Engineer: The starting design is a 72-residue minibinder for a superoxide dismutase copper/zinc binding domain-containing protein from Callorhinchus milii.

Target: MKNIFVGKVQFAQCHINSQKNSELTGLILFRQKTEDSNIESRIKVNGLNPGKYAVGMFHAIHIHEYGERFESCESTGPHFNPYNRKHPLHVGDLSNVYLKSNTTILFYPNVKGTFFGSNSLYGRSVVVSENEDDKGNGSNKLSELDGNSGRSLSCCTIAVADNFLWLNVVEKLRFPG

Starting binder: MSKSELKKLIAKRAKNTLNDMFGVGEAMDKKLLTDEQMDELVELYKEGKDDPKKFNEIGRKIIEIHEEALKN

Structure prediction before any mutation:
């Protein structure tokens, strides 16, 4: 069975839905070409209300251990940390996004983690927080825990996907204008 | 945190922010911040490193500095 997955390209998608407490939506797409490759990601985020806290601010993006339940991002659990590292070295410690306008598109060529094996990112969640992750450089205990990232604004469950969205969204948006 | 340590932290954050937001690699050999810009950011960090909103505004200033430099 393991040899069947060697060289098989993995695609995943995560649709960041607006929720009652959310000020943004988006689509996160992933590709991992092989078990030995880094995960590539394209993140499209849309601010819902210009002039609200979401637009014009940096927001942390983390992968949490569990998928979402109903409309609650509280059910996603802690940052995904299969190797018991300190923040900001969790597998789930991704990056910050600056939501400059109604639509922001980012490309991350080296996302930590894998879609292969028991520590696969499938079925876990992406969470966008109200605040920026300070990367452990704050002087309080929350900095070491979650980077003072605060409340979750939105989340999505990372689902298995085919190549359709990657080819039609990522390849077409590689040179956004 | 010493002034020297803060300057290193700010420089690293500026580089990471530009890489994350604009897809530019760290291959830029150019100094990203003038000494005056760095000194201003150091003072802002001293005042607000533990206030998430003030911390976020410092990041926004880094973006604005970069965008102004591109207009030349």
């Amino acid at each position: 069975m393991k040899n069947i997955f060697v060289g098989k390209v993995q695609f995943a998608q995560c649709h960041i839905n607006s929720q009652k407490n959310s000020e943004l939506t988006g689509l996160i797409l992933f590709r991992q070409k092989t078990e030995d490759s880094n995960i590539e990601s394209r993140i499209k985020v849309n601010g819902l209300n210009p002039g609200k806290y979401a637009v014009g601010m940096f927001h942390a993006i983390h992968i949490h251990e569990y998928g979402e339940r109903f409309e609650s991002c509280e059910s996603t659990g802690p940052h995904f940390n299969p190797y018991n590292r300190k923040h900001p070295l969790h597998v789930g410690d991704l990056s910050n996004v600056y939501l400059k306008s109604n639509t922001t598109i980012l490309f991350y060529p080296n996302v930590k983690g894998t879609f292969f094996g028991s520590n696969s990112l499938y079925g876990r969640s992406v969470v966008v927080s109200e605040n920026e992750d300070d990367k452990g450089n704050g002087s309080n205990k929350l900095s070491e825990l979650d980077g003072n990232s605060g409340r979750s604004l939105s989340c999505c469950t990372i689902a298995v996907a085919d190549n359709f969205l990657w080819l039609n969204v990522v390849e077409k948006l590689r040179f956004p204008g | 945190m010493s002034k020297s340590e803060l300057k290193k932290l700010i420089a690293k954050r500026a580089k990471n922010t530009l890489n994350d937001m604009f897809g530019v690699g760290e291959a830029m050999d150019k100094k990203l911040l003038t000494d005056e810009q760095m000194d201003e950011l150091v003072e802002l960090y001293k005042e607000g490193k533990d206030d998430p909103k003030k911390f976020n505004e410092i990041g926004r200033k880094i973006i604005e500095i970069h965008e102004e430099a591109l207009k030349n």

How does it sit on the target?

Analyst: The three-helix binder has no reliably predicted position. All structures and binding effects here are inferred by computation, not observed. Each variant is compared with the template, the best design so far, and mutations are always in the binder.

Engineer: Take Lys49→Arg in a loop and Asn56→Gln in helix 3, neither with known contacts. Does predicted binding go down?

Analyst: Yes, it goes down. Both keep their chemical character, and without a dependable pose the reason is unclear.

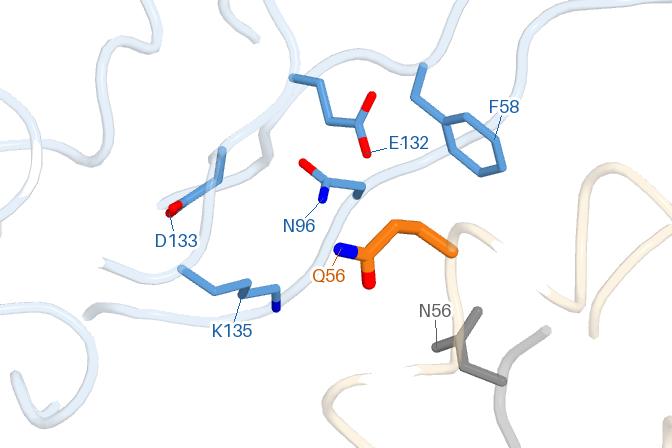
Asn56→Gln near target Phe58, Asn96 and Glu132, with the old binder overlaid on the new pose, the old side chain gray, the new one orange and target residues blue. Dashes in these pictures mark polar contacts in a single prediction; the text goes by what most predictions agree on, which may be fewer bonds.

Engineer: Does Pro52→Val, at an unplaced residue in helix 3, hurt predicted binding?

Analyst: Yes, it hurts, and the binder stays unplaced. Proline often suits the start of a helix, so the cost may lie in the fold.

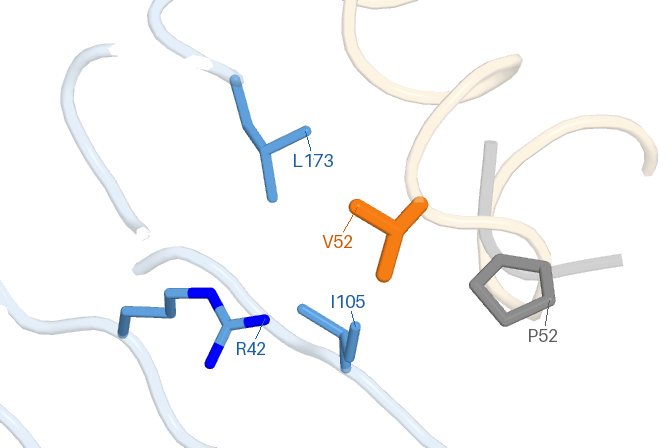
Pro52→Val near target Arg42, Ile105 and Leu173, with the old binder overlaid on the new pose.

Engineer: Classify Arg13→Gln in helix 1 with Ile63→Thr in helix 3, both without known partners: enhancing, reducing or neutral?

Analyst: Affinity-reducing, by prediction. A charge and some hydrophobic surface go, but no trustworthy pose shows which matters.

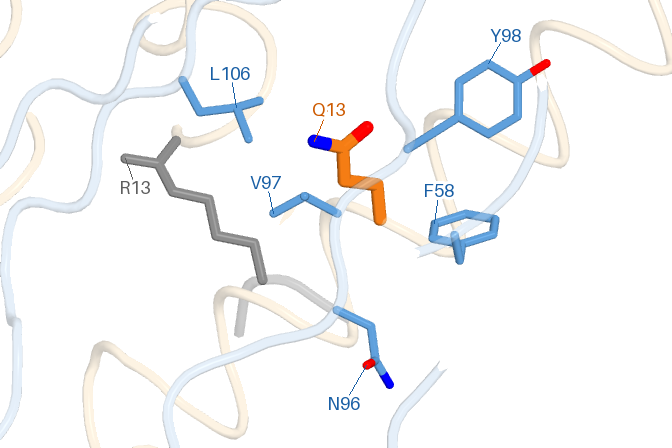
Arg13→Gln near target Phe58, Asn96 and Tyr98, with the old binder overlaid on the new pose.

Engineer: What happens with Asp20→Ser in helix 1 and Pro52→Leu, again without established contacts?

Analyst: Predicted affinity falls. The pose remains uncertain, so contacts cannot explain it. The starting design remains the template.

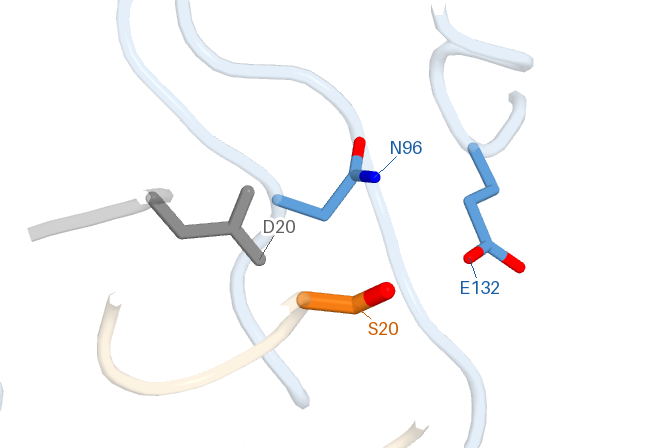
Asp20→Ser near target Asn96 and Glu132, with the old binder overlaid on the new pose.

Engineer: Thr17 and Asn19 are unplaced residues in helix 1. After Thr17→Ala and Asn19→Gln, does predicted binding go down?

Analyst: No, it goes up, and a pose emerges. Ala17 rests against Phe58 on a target strand, while Gln19 has no lasting contact. Alanine may fit the ring better, and both new residues favor a helix, so the credit cannot be divided. This becomes the template.

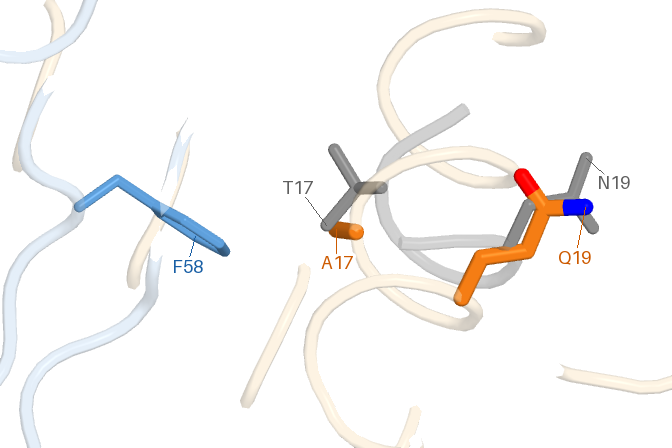
Thr17→Ala and Asn19→Gln, with target Phe58.

Engineer: Asp20 grazes target Phe58, Ser95, Asn96 and Leu106, and Asn56 lies against target Met57. Does Asp20→Glu with Asn56→Gln hurt?

Analyst: No, it is predicted to help, and both carry forward. Glu20 packs against target Phe58 and Asn96, hydrogen-bonds to Asn96, pairs backbone to backbone with Tyr98 and forms a salt bridge with Lys135. Gln56 contacts target Met57 and Phe58, hydrogen-bonding to the latter's backbone. The extra reach probably outweighs contacts lost at binder Lys49, Arg60 and Ile63.

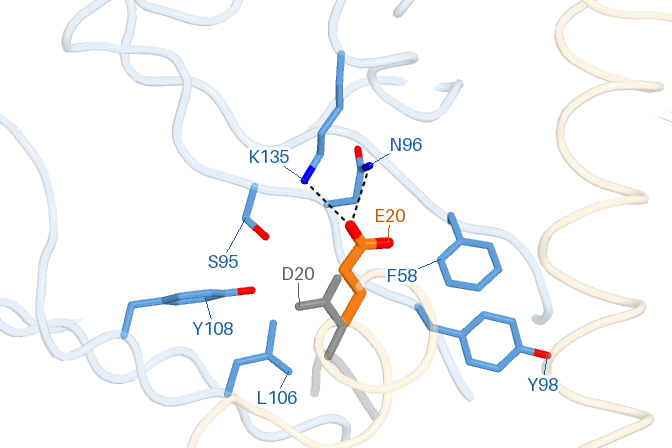
Asp20→Glu with target Phe58, Asn96, Tyr98 and Lys135.

Engineer: Classify Glu26→Lys, at a loop residue with no steady partner, together with Gln56→Leu, at the residue bonded to target Phe58's backbone.

Analyst: Strongly affinity-reducing in the prediction, and the pose becomes unreliable. Leucine's side chain cannot make that hydrogen bond, though the charge reversal may contribute too.

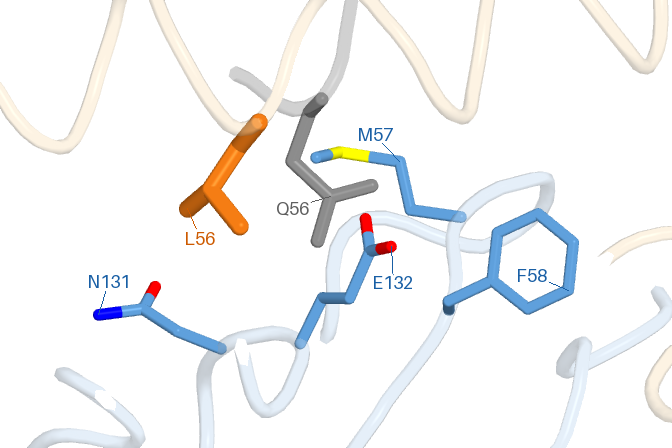
Gln56→Leu with target Met57, Phe58, Asn131 and Glu132.

Engineer: Phe55 in helix 3 leans on target loop residues Glu132 and Asp134, and Gln56 on Met57 and Phe58. What happens with Phe55→Val and Gln56→Glu?

Analyst: Predicted affinity falls sharply, leaving no dependable pose. Valine offers less surface, and glutamate lacks a hydrogen-bond donor while adding negative charge near an acidic loop. Either could be responsible.

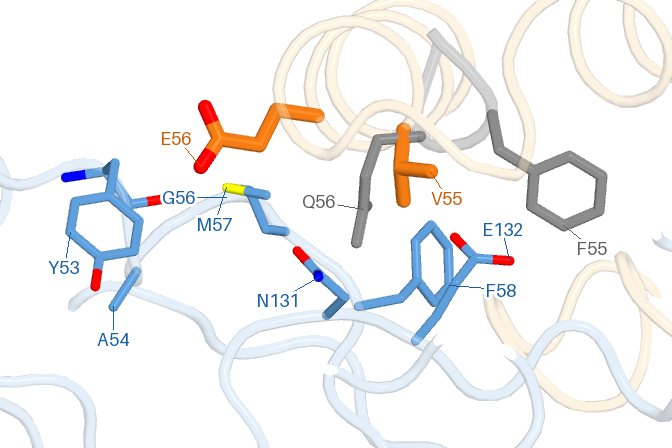
Phe55→Val and Gln56→Glu, overlaid on the template's pose, with target Met57, Phe58 and Glu132.

Engineer: Phe22 in helix 1 brushes target Ile105 and Leu106, and Phe55 covers the acidic loop. After Phe22→Met and Phe55→Leu, does predicted binding go down?

Analyst: Yes, it goes down. Met22 has no steady partner and Leu55 only grazes target Glu132. Binder Lys49 and Ile63 regain contacts, but binder Glu20 and Met21 lose theirs with target Tyr98, and binder Pro52 leaves target Asn131. Removing both rings may shift the binder's seating.

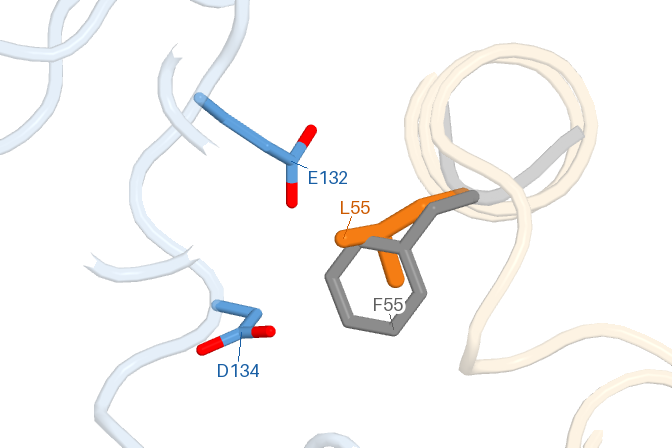
Phe55→Leu with target Glu132 and Asp134.

Engineer: Does Glu20→Asp with Phe55→Gln hurt? Glu20 links the target's strands to Lys135, and Phe55 contacts target Glu132 and Asp134.

Analyst: Yes, it hurts predicted binding. Asp20 still meets target Phe58 and Asn96 and hydrogen-bonds to Ser95, but loses the bonds to Asn96, Tyr98 and Lys135. Gln55 hardly reaches target Glu132. Both replacements may be too small.

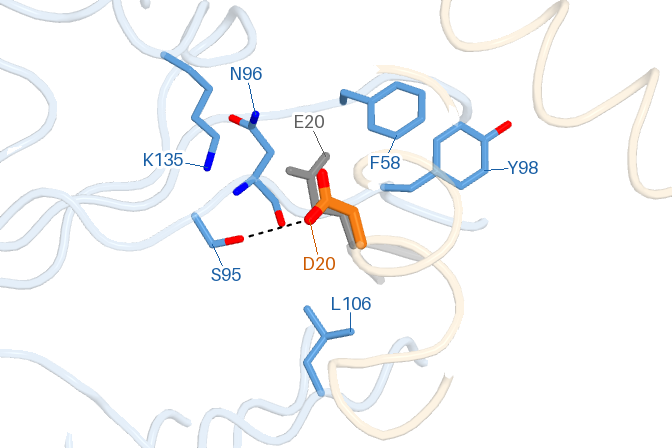
Glu20→Asp with target Phe58, Ser95, Asn96, Tyr98 and Lys135.

Engineer: Classify Ala17→Gly with Gln56→Asn. Both template residues touch target Phe58.

Analyst: Computed as strongly affinity-reducing, with no reliable pose. Glycine removes a methyl group and tends to loosen helices, while asparagine shortens the reach. An earlier template held a pose with Asn56, so that mutation may not be the whole cause.

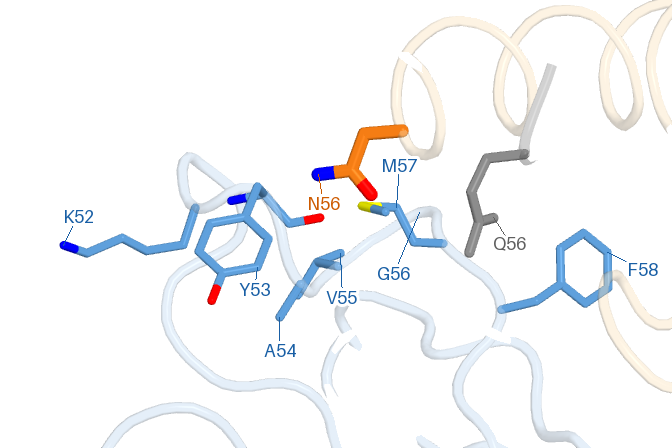
Gln56→Asn, overlaid on the template's pose, with target Gly56, Met57 and Phe58.

Engineer: Leu9 in helix 1 rests on target loop residue Asn137. What happens with Leu9→Phe?

Analyst: Predicted affinity falls steeply. Phe9 keeps that contact and binder Ile63 gains one with target Tyr98, but binder Glu20 loses its salt bridge to target Lys135. In this template, the larger ring may disturb how helix 1 meets the loop.

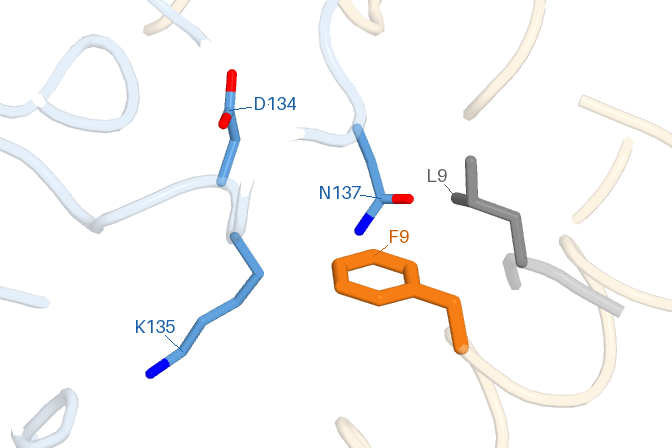
Leu9→Phe with target Asp134, Lys135 and Asn137.

Engineer: Now pair Leu9→Phe, beside target Asn137, with Met21→Gln, at a helix 1 residue touching target Tyr98. Does predicted binding go down?

Analyst: Yes, a long way, and the pose is no longer trustworthy. A polar amide may suit the tyrosine ring poorly, but Phe9 alone already brings a large drop.

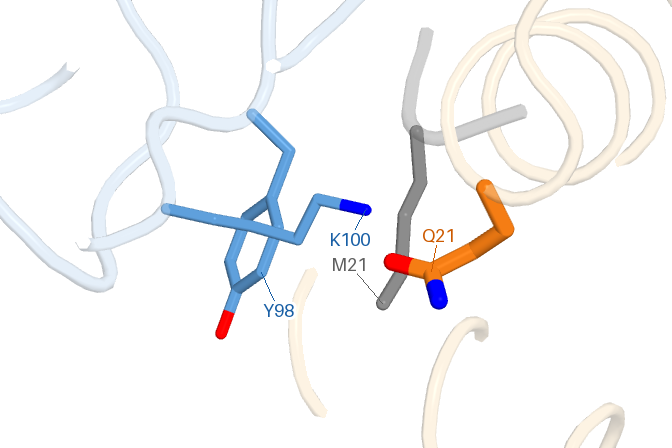
Met21→Gln with target Tyr98 and Lys100.

Engineer: Asn16 in helix 1 only skims target Lys135. Does Asn16→Asp hurt?

Analyst: No, it helps in the prediction. Asp16 forms a salt bridge with that lysine, joining binder Glu20 from one helical turn away. The shape hardly changes, so the added charge is the likely reason. This is the new template.

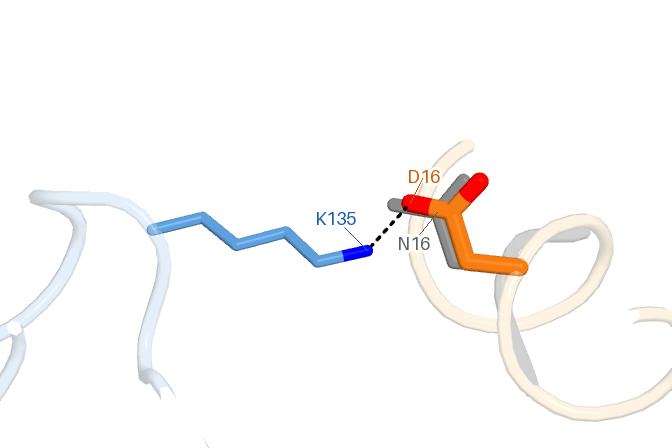
Asn16→Asp with target Lys135.

Engineer: Classify Glu20→Ile with Arg60→His. Glu20 engages target Phe58, Asn96, Tyr98 and Lys135, while Arg60 in helix 3 lightly touches target Gly56, Met57 and Phe58.

Analyst: Predicted to be strongly affinity-reducing, with no settled pose. Isoleucine cannot form the salt bridge, and histidine lacks arginine's reach. Their separate costs are unknown.

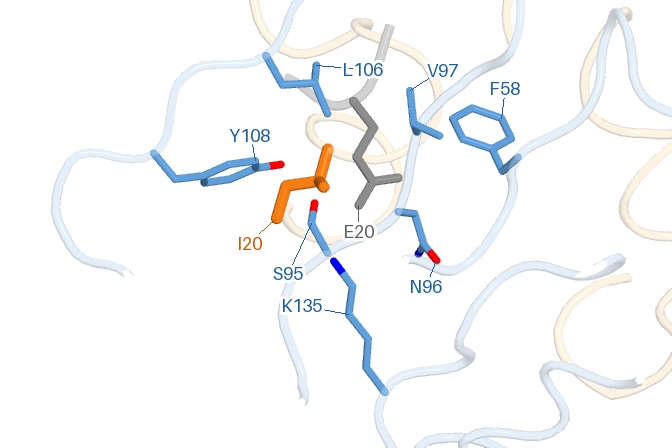
Glu20→Ile, overlaid on the template's pose, with target Phe58, Asn96 and Lys135.

Engineer: What happens with Leu9→Phe and Met21→Ala, where the old residues contact target Asn137 and Tyr98 respectively?

Analyst: Predicted affinity rises, and both carry forward. Phe9 stays on target Asn137. Ala21 keeps the contact with target Tyr98 and adds a backbone hydrogen bond to target Lys100, although binder Arg13 now sits near the like-charged target Lys135. Alanine may let the helix settle closer. Both Ala21 and Asp16 are new since the earlier Phe9 variants, so either might explain the reversal.

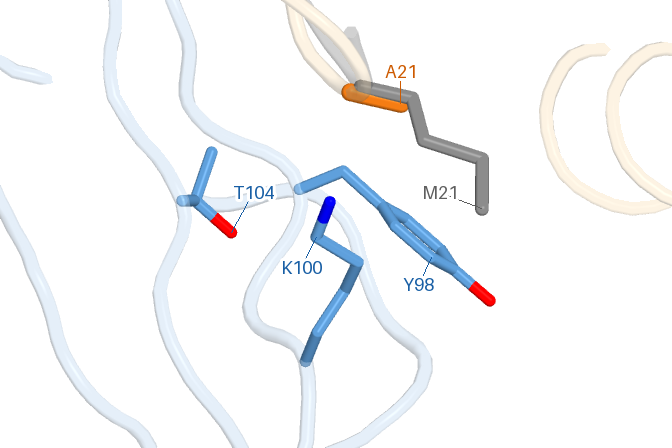
Met21→Ala with target Tyr98, Lys100 and Thr104.

Engineer: Glu20 still contacts the target's strands and Lys135. After Glu20→Asp alone, does predicted binding go down?

Analyst: Yes, it goes down. Asp20 packs against target Phe58, Asn96 and Val97 and keeps the Tyr98 backbone bond, but the salt bridge disappears. Binder Tyr45 and Lys49 lose contacts with target Asn137 and Ser139, while binder Arg13 moves away from target Lys135. The charge is unchanged, so length probably matters.

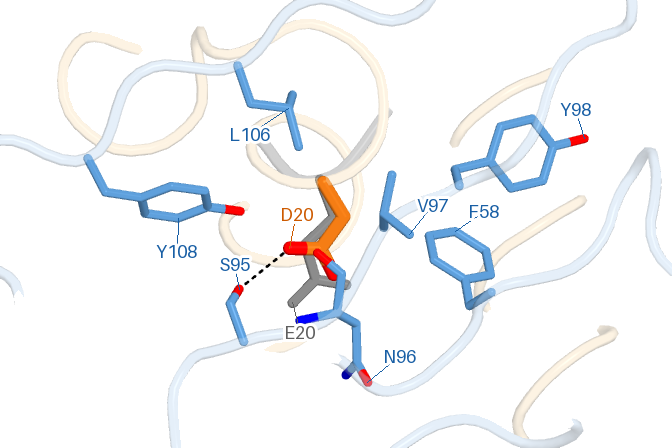
Glu20→Asp with target Phe58, Asn96, Val97 and Tyr98.

Engineer: Does Phe9→Leu with Gln56→Glu hurt? Phe9 touches target Asn137, and Gln56 bonds to target Phe58's backbone.

Analyst: Yes, it badly hurts predicted binding, and the pose becomes uncertain. Earlier templates hold a pose with Leu9, so losing the amide at binder position 56 is the likelier cause, though it is not isolated.

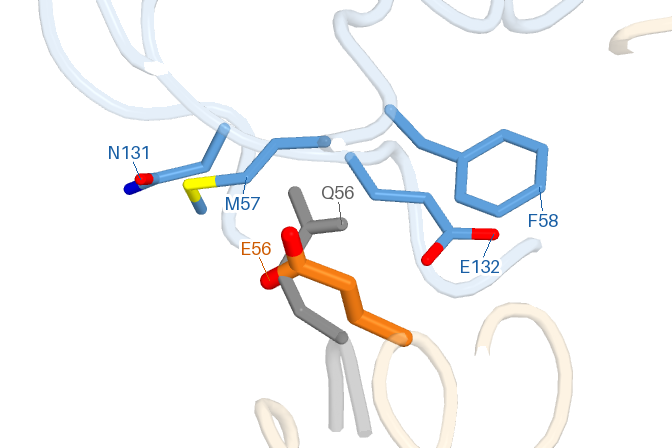
Gln56→Glu with target Met57, Phe58, Asn131 and Glu132.

Engineer: Which design is best overall?

Analyst: The one carrying Leu9→Phe, Asn16→Asp, Thr17→Ala, Asn19→Gln, Asp20→Glu, Met21→Ala and Asn56→Gln. It is predicted to bind far better than the start, with a confidently modelled interface.

Final binder: MSKSELKKFIAKRAKDALQEAFGVGEAMDKKLLTDEQMDELVELYKEGKDDPKKFQEIGRKIIEIHEEALKN

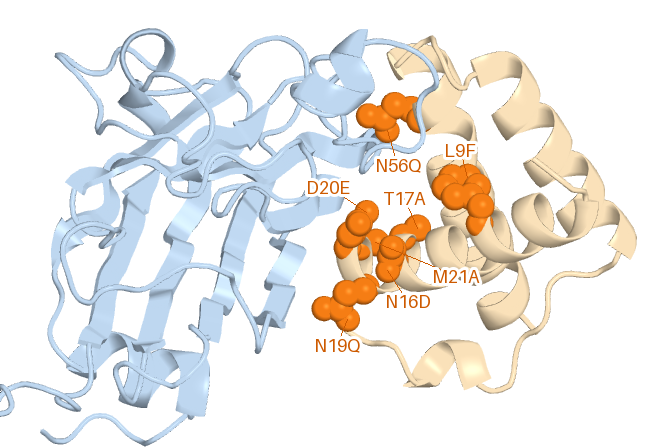
The whole final complex, with the target pale blue, the binder pale orange and side chains that differ from the start as orange spheres.

Engineer: What does this target want from a binder?

Analyst: The predictions favor covering the target's Phe58 and Tyr98 while holding its loop from Asn131 to Asn140. On binder helix 1, that means small alanines at 17 and 21 against those rings, and Asp16 and the longer Glu20 paired with target Lys135. Binder Arg13 forms a salt bridge with target Glu132.

On helix 3, they favor an aromatic Phe55 against the acidic loop and the Gln56 amide bonded to target Phe58's backbone, although neither is changed alone. Binder Arg60 bonds to target Gly56's backbone, and binder Ile63 covers both rings. Binder Tyr45, Lys49, Asp50 and Pro52 complete the hold on the loop.

The predictions argue against shortening binder Glu20 and, less directly, against removing its charge, shrinking Phe55, replacing Gln56 or Pro52, or putting glycine at 17. They favor Phe9 only in the company of Asp16 and Ala21.